Substitutions in a minibinder against UPF0237 protein PAE3582

The target is UPF0237 protein PAE3582, modelled with this sequence: MELAVVSVLGADRVGIVAGISSVLAKHNVNIVDISQTVVQNIFSMVMIVDISKADVDISQLRRELEEEGKRLGVMVAVYHIDVFKYMQRI

The starting binder has 65 residues: PNFEELLKEFDEFFEEAFKKFMELVKGKSKEEQERVAETLGFLYNFELKELYKGKRMVEEMEEEN

In silico complex, binder last:
Amino acid sequence: MELAVVSVLGADRVGIVAGISSVLAKHNVNIVDISQTVVQNIFSMVMIVDISKADVDISQLRRELEEEGKRLGVMVAVYHIDVFKYMQRI
Amino acid sequence: PNFEELLKEFDEFFEEAFKKFMELVKGKSKEEQERVAETLGFLYNFELKELYKGKRMVEEMEEEN
Repeated sequence: MELAVVSVLGADRVGIVAGISSVLAKHNVNIVDISQTVVQNIFSMVMIVDISKADVDISQLRRELEEEGKRLGVMVAVYHIDVFKYMQRI
Repeated sequence: PNFEELLKEFDEFFEEAFKKFMELVKGKSKEEQERVAETLGFLYNFELKELYKGKRMVEEMEEEN
């Protein structure tokens, strides 16, 4: 399992979760955990996703997620959190 | 070095968000501006909790091996 975090923040509107999830599904990225809330009309969401079977690398996935965020009017960031597993060899 | 770098990027992401939202309410009352700032502070911690959940999930995977 290779994990990444998708962070979303912006003005609340219909379709944010659907739009972001559709990009993930297109690339065979599984959502492992999702947490979201709306406070004072600001939408906030974090997804923990499994990219081990993704058909694109994290750089391309990040670009597409950021582009979808622009379409939705929200900020999107992607972090690869699995780096410990790949950098612990000596 | 990697989770600390992730946190640094996450902090920068929220700093940018803070600037954007505060610009949007620049012409509003002081009360409205404070409410937005407080909301962003809450959402920072909300998302930060999930980042640490992800860190624990990775650490748990390493322990199982």

The binder lays two helices across the target's strands. The first covers a largely nonpolar surface that includes target Leu9, Met75 and Tyr79. The second crosses mixed ground, from target Val39 past Ser7 and Ser44 to Asp33 and Ile48. All structures here are computed, and every binding outcome is a prediction drawn from them rather than a measurement. Substitutions always refer to the binder and are made in the parent sequence, meaning the best design so far.

1. Would a design with p.Leu40Arg and p.Lys53Gly bind more weakly than the parent sequence, or more strongly? Far more weakly, the prediction says. Binder Leu40 only grazes target Leu9 and Ile42, whereas binder Lys53 forms a salt bridge with target Asp33 and rests against Ile48. The altered binder cannot be placed reliably. Glycine removes that bridge and may loosen the helix, but this pair alone cannot assign the blame. Neither substitution is kept.

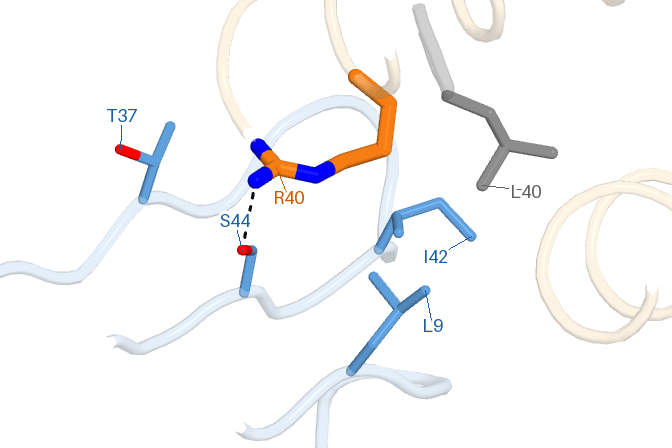
The site of p.Leu40Arg, with the old side chain gray, the new one orange, and target Leu9, Thr37, Ile42 and Ser44 blue. These views use one predicted model apiece and draw its polar contacts as dashes; some don't hold up in repeat predictions, and the text doesn't count them.

2. Consider p.Pro1Met. Does it raise, lower or preserve predicted binding? It raises it greatly. Binder Pro1 has no stable partner, while the methionine makes a backbone hydrogen bond with the backbone of target Asp82. Removing proline's ring plausibly frees the terminus to pair this way. Elsewhere, binder Glu50 gains a hydrogen bond to target Ser35, and binder Leu51 meets target Val5. This becomes the parent sequence.

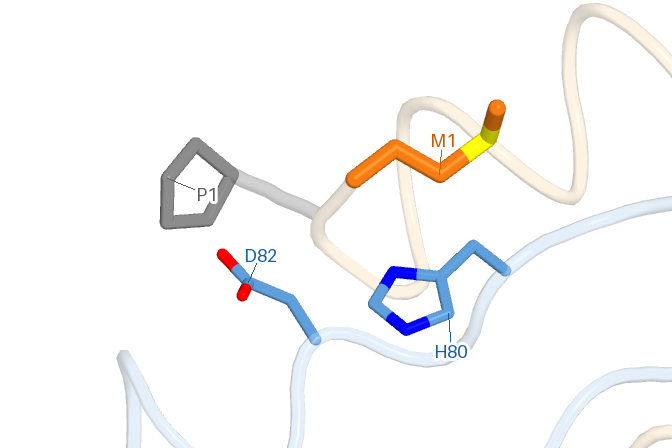
The site of p.Pro1Met beside target His80 and Asp82, with the old binder laid onto the new pose.

3. Is a design with p.Gly54Ala and p.Val58Ala predicted to bind more strongly? Yes, it is. Binder Gly54 hardly reaches target Ile48, but alanine settles against it. At binder position 58, the smaller side chain gives up most of its contact with target Ile81. Alanine favors helices more than glycine or valine does, so either substitution could contribute. Both are carried forward.

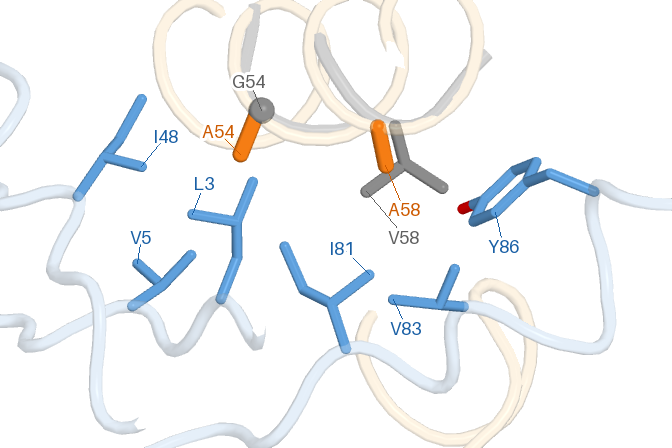
The sites of p.Gly54Ala and p.Val58Ala, with target Leu3, Val5, Ile48, Ile81, Val83 and Tyr86.

4. What do p.Thr39Met and p.Glu50Phe do to predicted affinity? They reduce it sharply. Binder Met39 trades target Gln40 for Ile42. Binder Phe50 spreads across more of the target, including Ile34, Met47 and Ile48, but loses the hydrogen bond to Ser35. The backbone bond between binder Met1 and target Asp82 also disappears. Added bulk may disturb the overall fit, and the parent sequence stays.

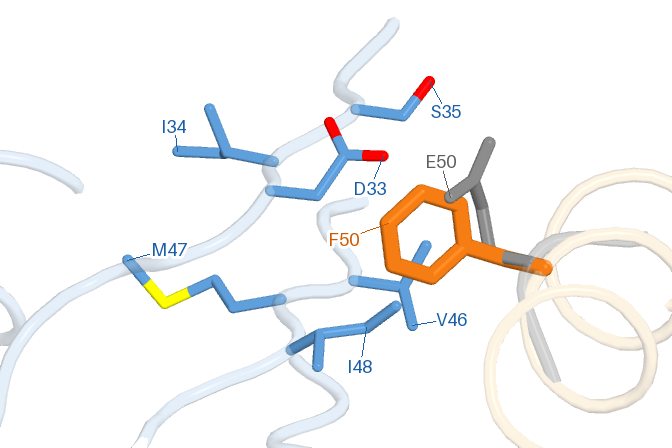
The site of p.Glu50Phe, with target Asp33, Ile34, Ser35, Val46, Met47 and Ile48.

5. Suppose p.Asn2Tyr and p.Phe42Leu are introduced. What happens to binding? Little change is predicted. Binder position 2 loses a faint touch on target Asp82, and binder position 42 lets go of target Val39. Binder Met1 loses its bond to target Asp82 too, so that bond seems dispensable here, while binder Thr39 picks up target Ile42. Neither substitution is kept.

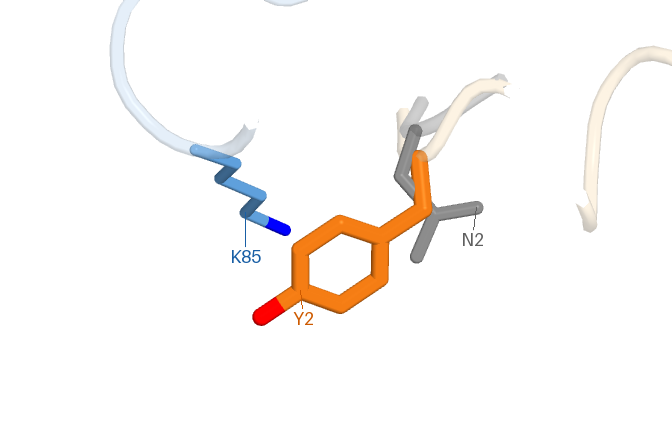
The site of p.Asn2Tyr, with target Lys85.

6. Would p.Leu43Asn with p.Glu47Tyr make binding weaker or stronger? Much weaker, by prediction. In the parent sequence, binder Leu43 nestles among target Leu9, Val39, Ile42 and Ser44, and binder Glu47 hydrogen-bonds to target Ser7 and Ser44. No dependable arrangement emerges for the new design. Asparagine may be too polar for the first site, or tyrosine too large for the second. Both are dropped.

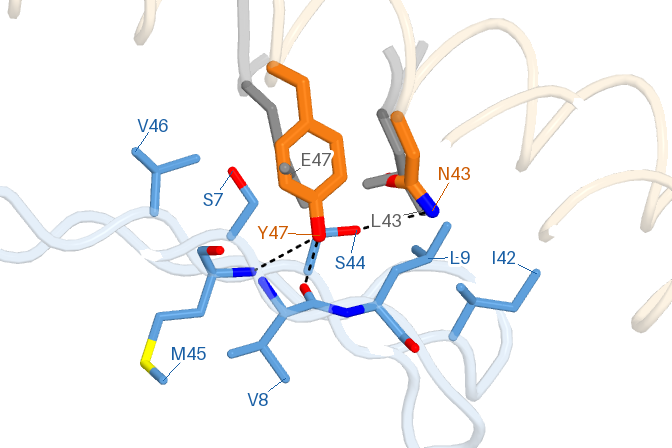
The sites of p.Leu43Asn and p.Glu47Tyr, with target residues including Ser7, Leu9, Ile42 and Ser44.

7. Take p.Glu47Gln. Does it raise, lower or preserve modelled binding? It preserves it. Glutamine keeps the hydrogen bonds to target Ser7 and Ser44 and adds bonds to the backbone of target Val8 and Met45, with no evident benefit. This suggests that the position needs no negative charge as long as a polar group reaches the serines. The parent sequence retains glutamate.

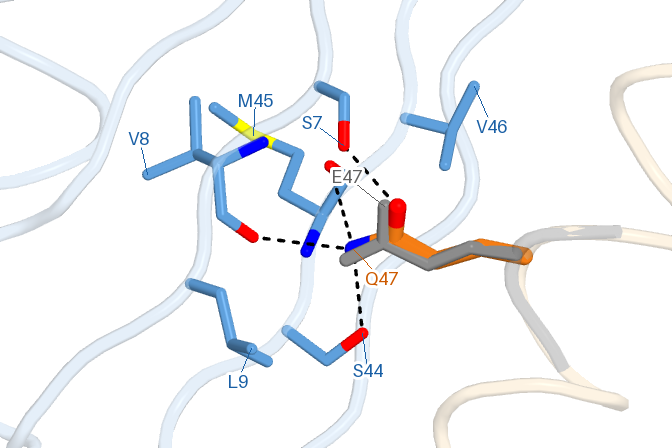
The site of p.Glu47Gln, with target residues including Ser7, Val8, Ser44 and Met45.

8. Is the p.Glu50Thr design predicted to bind more strongly? No, it appears comparable. Threonine removes a negative charge from beside target Asp33 and touches target Val46 and Ile48, but gives up the hydrogen bond to Ser35. Relief from repulsion may roughly offset the lost bond. The parent sequence is unchanged.

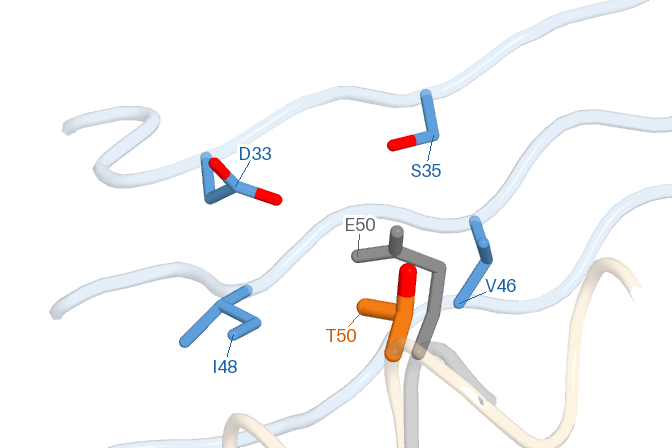
The site of p.Glu50Thr, with target Asp33, Ser35, Val46 and Ile48.

9. What do p.Leu6Tyr and p.Glu47Asp do to computed affinity? They cut it severely. Binder Leu6 lies against target Tyr79 beforehand, but the new contacts are unknown because the complex is too uncertain. Aspartate keeps the charge of binder Glu47 yet may be too short to reach the target serines. Tyrosine might also crowd its neighbor, so the cause stays open. Neither is kept.

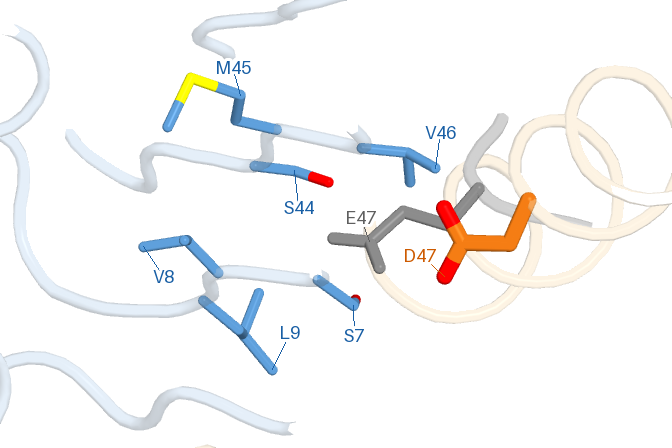
The site of p.Glu47Asp, with target residues including Ser7, Ser44 and Val46.

10. Suppose we introduce p.Met61Gln. What happens to binding? It is expected to stay about level. Binder Met61 touches target Met1 and Leu3. Glutamine loses the leucine but stays against the target's methionine and hydrogen-bonds to its backbone, apparently an even trade. The substitution is not carried forward.

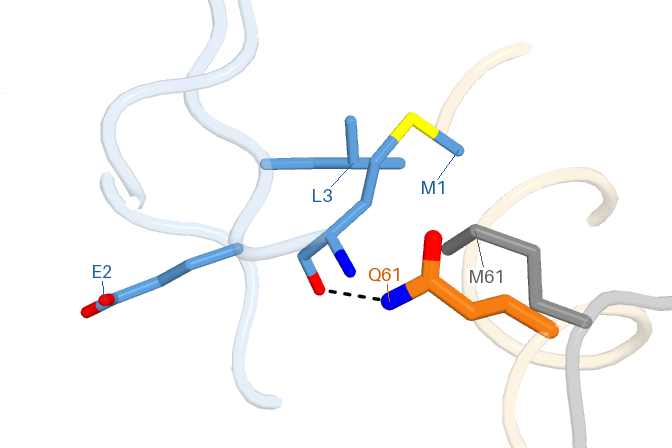
The site of p.Met61Gln, with target Met1, Glu2 and Leu3.

11. Would the p.Phe42Lys design bind more weakly or more strongly? Probably neither, as the predictions are roughly equal. Binder Phe42 leans on target Val39, while lysine finds no lasting partner. Leucine also loses this contact in design 5 without an overall penalty, so the ring seems to contribute little. The parent sequence stands.

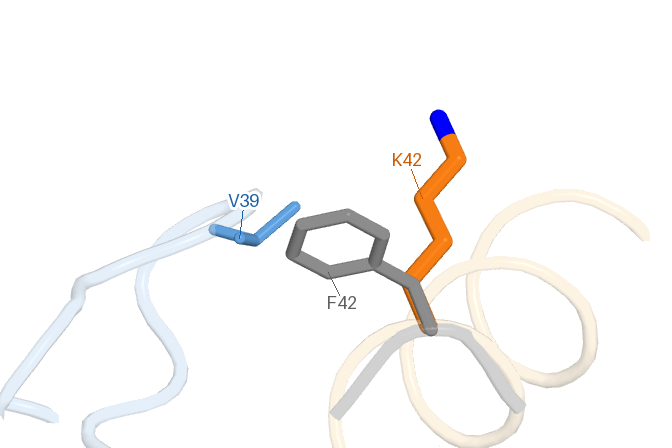
The site of p.Phe42Lys, with target Val39.

12. Consider p.Glu50Lys. Does predicted binding rise, fall or hold? It holds. Lysine replaces the like-charge pairing with target Asp33 by a salt bridge and still hydrogen-bonds to target Ser35. Binder Met57 gains target Leu3, while binder Phe46 loses target Ser44. The contacts do not clearly explain why better charge matching brings no gain. Glutamate stays.

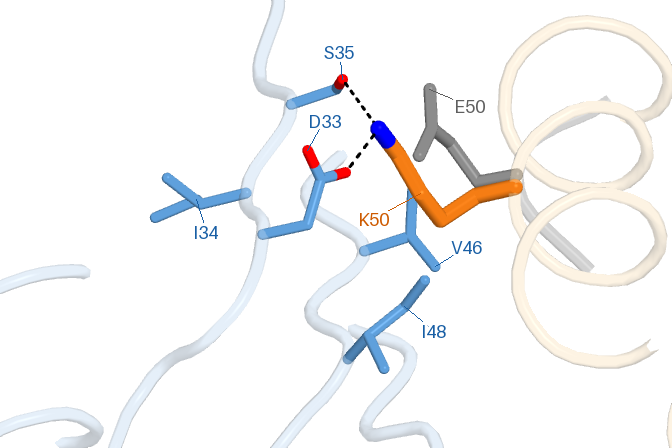
The site of p.Glu50Lys, with target Asp33, Ile34, Ser35, Val46 and Ile48.

13. Is p.Leu40Arg alone predicted to strengthen binding? No, it looks much the same. Arginine gives up leucine's glancing contact with target Leu9 and Ile42. Nearby, target Leu9 loses binder Leu43 but gains binder Ala17 and Phe21. This tolerance points to p.Lys53Gly as the likelier trouble in design 1, although the parent sequence has since changed. Arginine is not adopted.

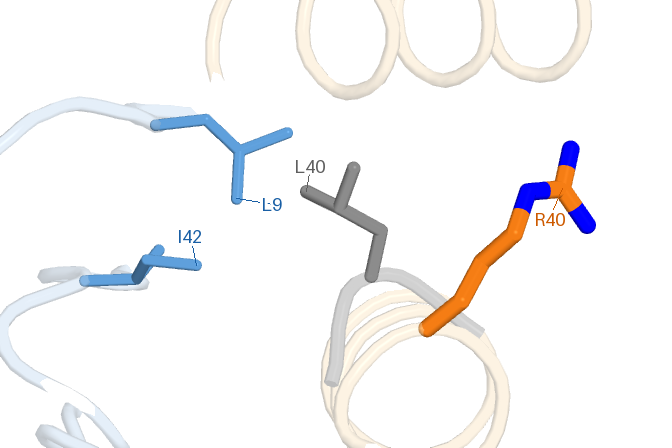
The site of p.Leu40Arg, with target Leu9 and Ile42.

14. What does p.Glu62Ala do to predicted affinity? It raises it. Binder Glu62 touches target Val83, whereas alanine sits against target Tyr86 and Met87. Binder Phe3 now also meets target Tyr86, hydrogen-bonding to it through its own backbone, and binder Glu5 forms a salt bridge with target Lys85. A small nonpolar side chain may let the target's last helix settle against both ends of the binder. This becomes the parent sequence.

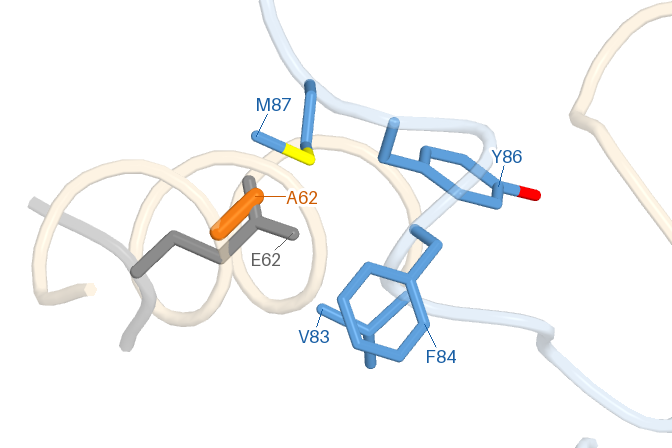
The site of p.Glu62Ala, with target Val83, Phe84, Tyr86 and Met87.

15. Suppose p.Phe3Leu is introduced. What happens to binding? It is predicted to weaken. Leucine keeps neither the packing nor the hydrogen bond with target Tyr86. Binder Met1 also loses its bond to target Asp82, and binder Asn2 and Glu5 release target Lys85. The aromatic ring plausibly steadies this whole end of the binder, and it is retained.

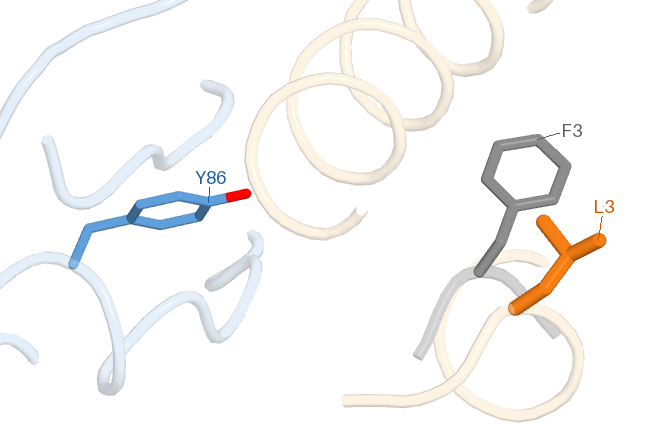
The site of p.Phe3Leu, with target Tyr86.

16. Would p.Ala54Phe with p.Ala58Arg give weaker or stronger binding? Weaker, as modelled. Binder Phe54 extends beyond target Ile48 to Leu3, Ala4, Val5 and Ile81, while binder position 58 switches from target Tyr86 to Ile81. Meanwhile binder Met1 and Asn2 lose contacts with target Tyr79, Asp82 and Lys85. Either larger side chain may displace the target's C-terminal segment. Both alanines stay.

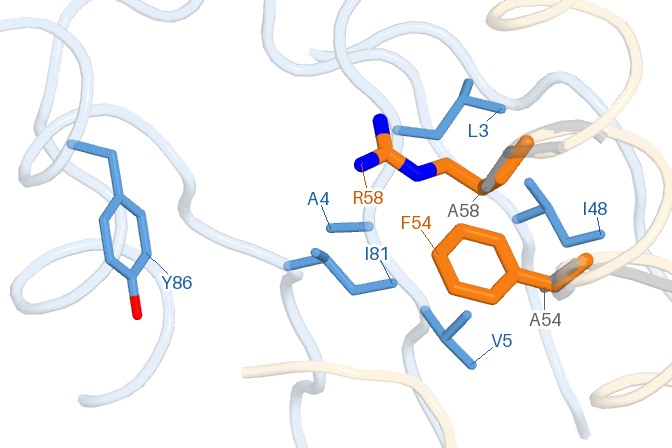
The sites of p.Ala54Phe and p.Ala58Arg, with target Leu3, Ala4, Val5, Ile48, Ile81 and Tyr86.

17. Consider p.Asn2Tyr with p.Glu47Trp. Do they raise, lower or preserve predicted binding? They lower it drastically. Binder Asn2 starts against target Lys85 and binder Glu47 against the target serines, but the new design has no trustworthy placement. Since design 5 tolerates p.Asn2Tyr, bulky tryptophan is the stronger suspect, though that earlier parent sequence lacks the Lys85 contact. Neither is kept.

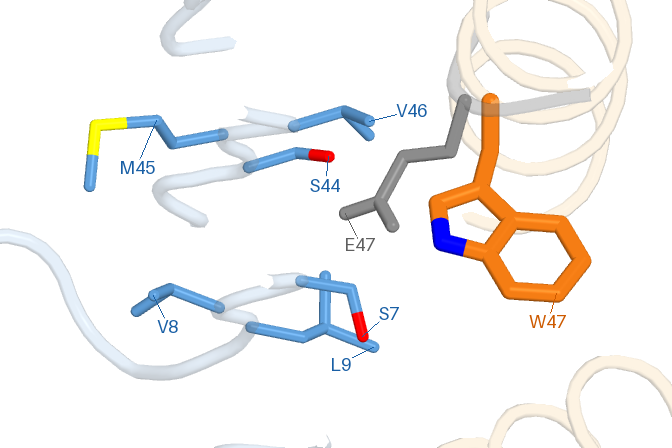
The site of p.Glu47Trp, with target residues including Ser7, Ser44 and Val46.

The best overall is design 14, which carries p.Pro1Met, p.Gly54Ala, p.Val58Ala and p.Glu62Ala. Its interface is modelled with confidence, and it is predicted to bind far better than the starting binder.

Its sequence is: MNFEELLKEFDEFFEEAFKKFMELVKGKSKEEQERVAETLGFLYNFELKELYKAKRMAEEMAEEN

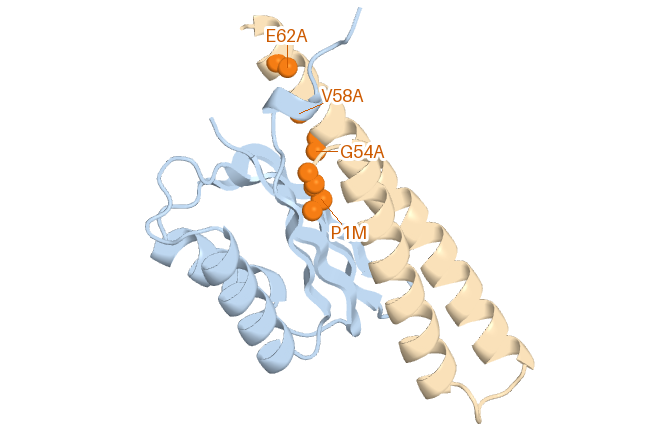
The whole final complex, with the target pale blue, the binder pale orange and the side chains that differ from the start as orange spheres.

What, then, does this target want from a binder? The predictions favor a nonpolar face, with binder Phe13 and Leu43 around target Leu9 and binder Leu6 and Phe10 on target Tyr79, though none of these is tested alone. They favor glutamate or glutamine at binder position 47, reaching target Ser7 and Ser44, and probably lysine at 53, paired with target Asp33. Toward the target's C-terminus, they favor a binder with methionine rather than proline at 1, phenylalanine at 3, the alanine pair at 54 and 58, and alanine at 62.

Binder positions 40, 42 and 61 tolerate the replacements tried, and 50 accepts glutamate, threonine or lysine. The predictions discourage leucine at 3. On the less certain evidence of paired substitutions, they also discourage shorter or aromatic side chains at 47, asparagine at 43, glycine at 53, and added bulk at 6, 39, 54 and 58 or a ring at 50. Touching more of this target does not by itself improve predicted binding.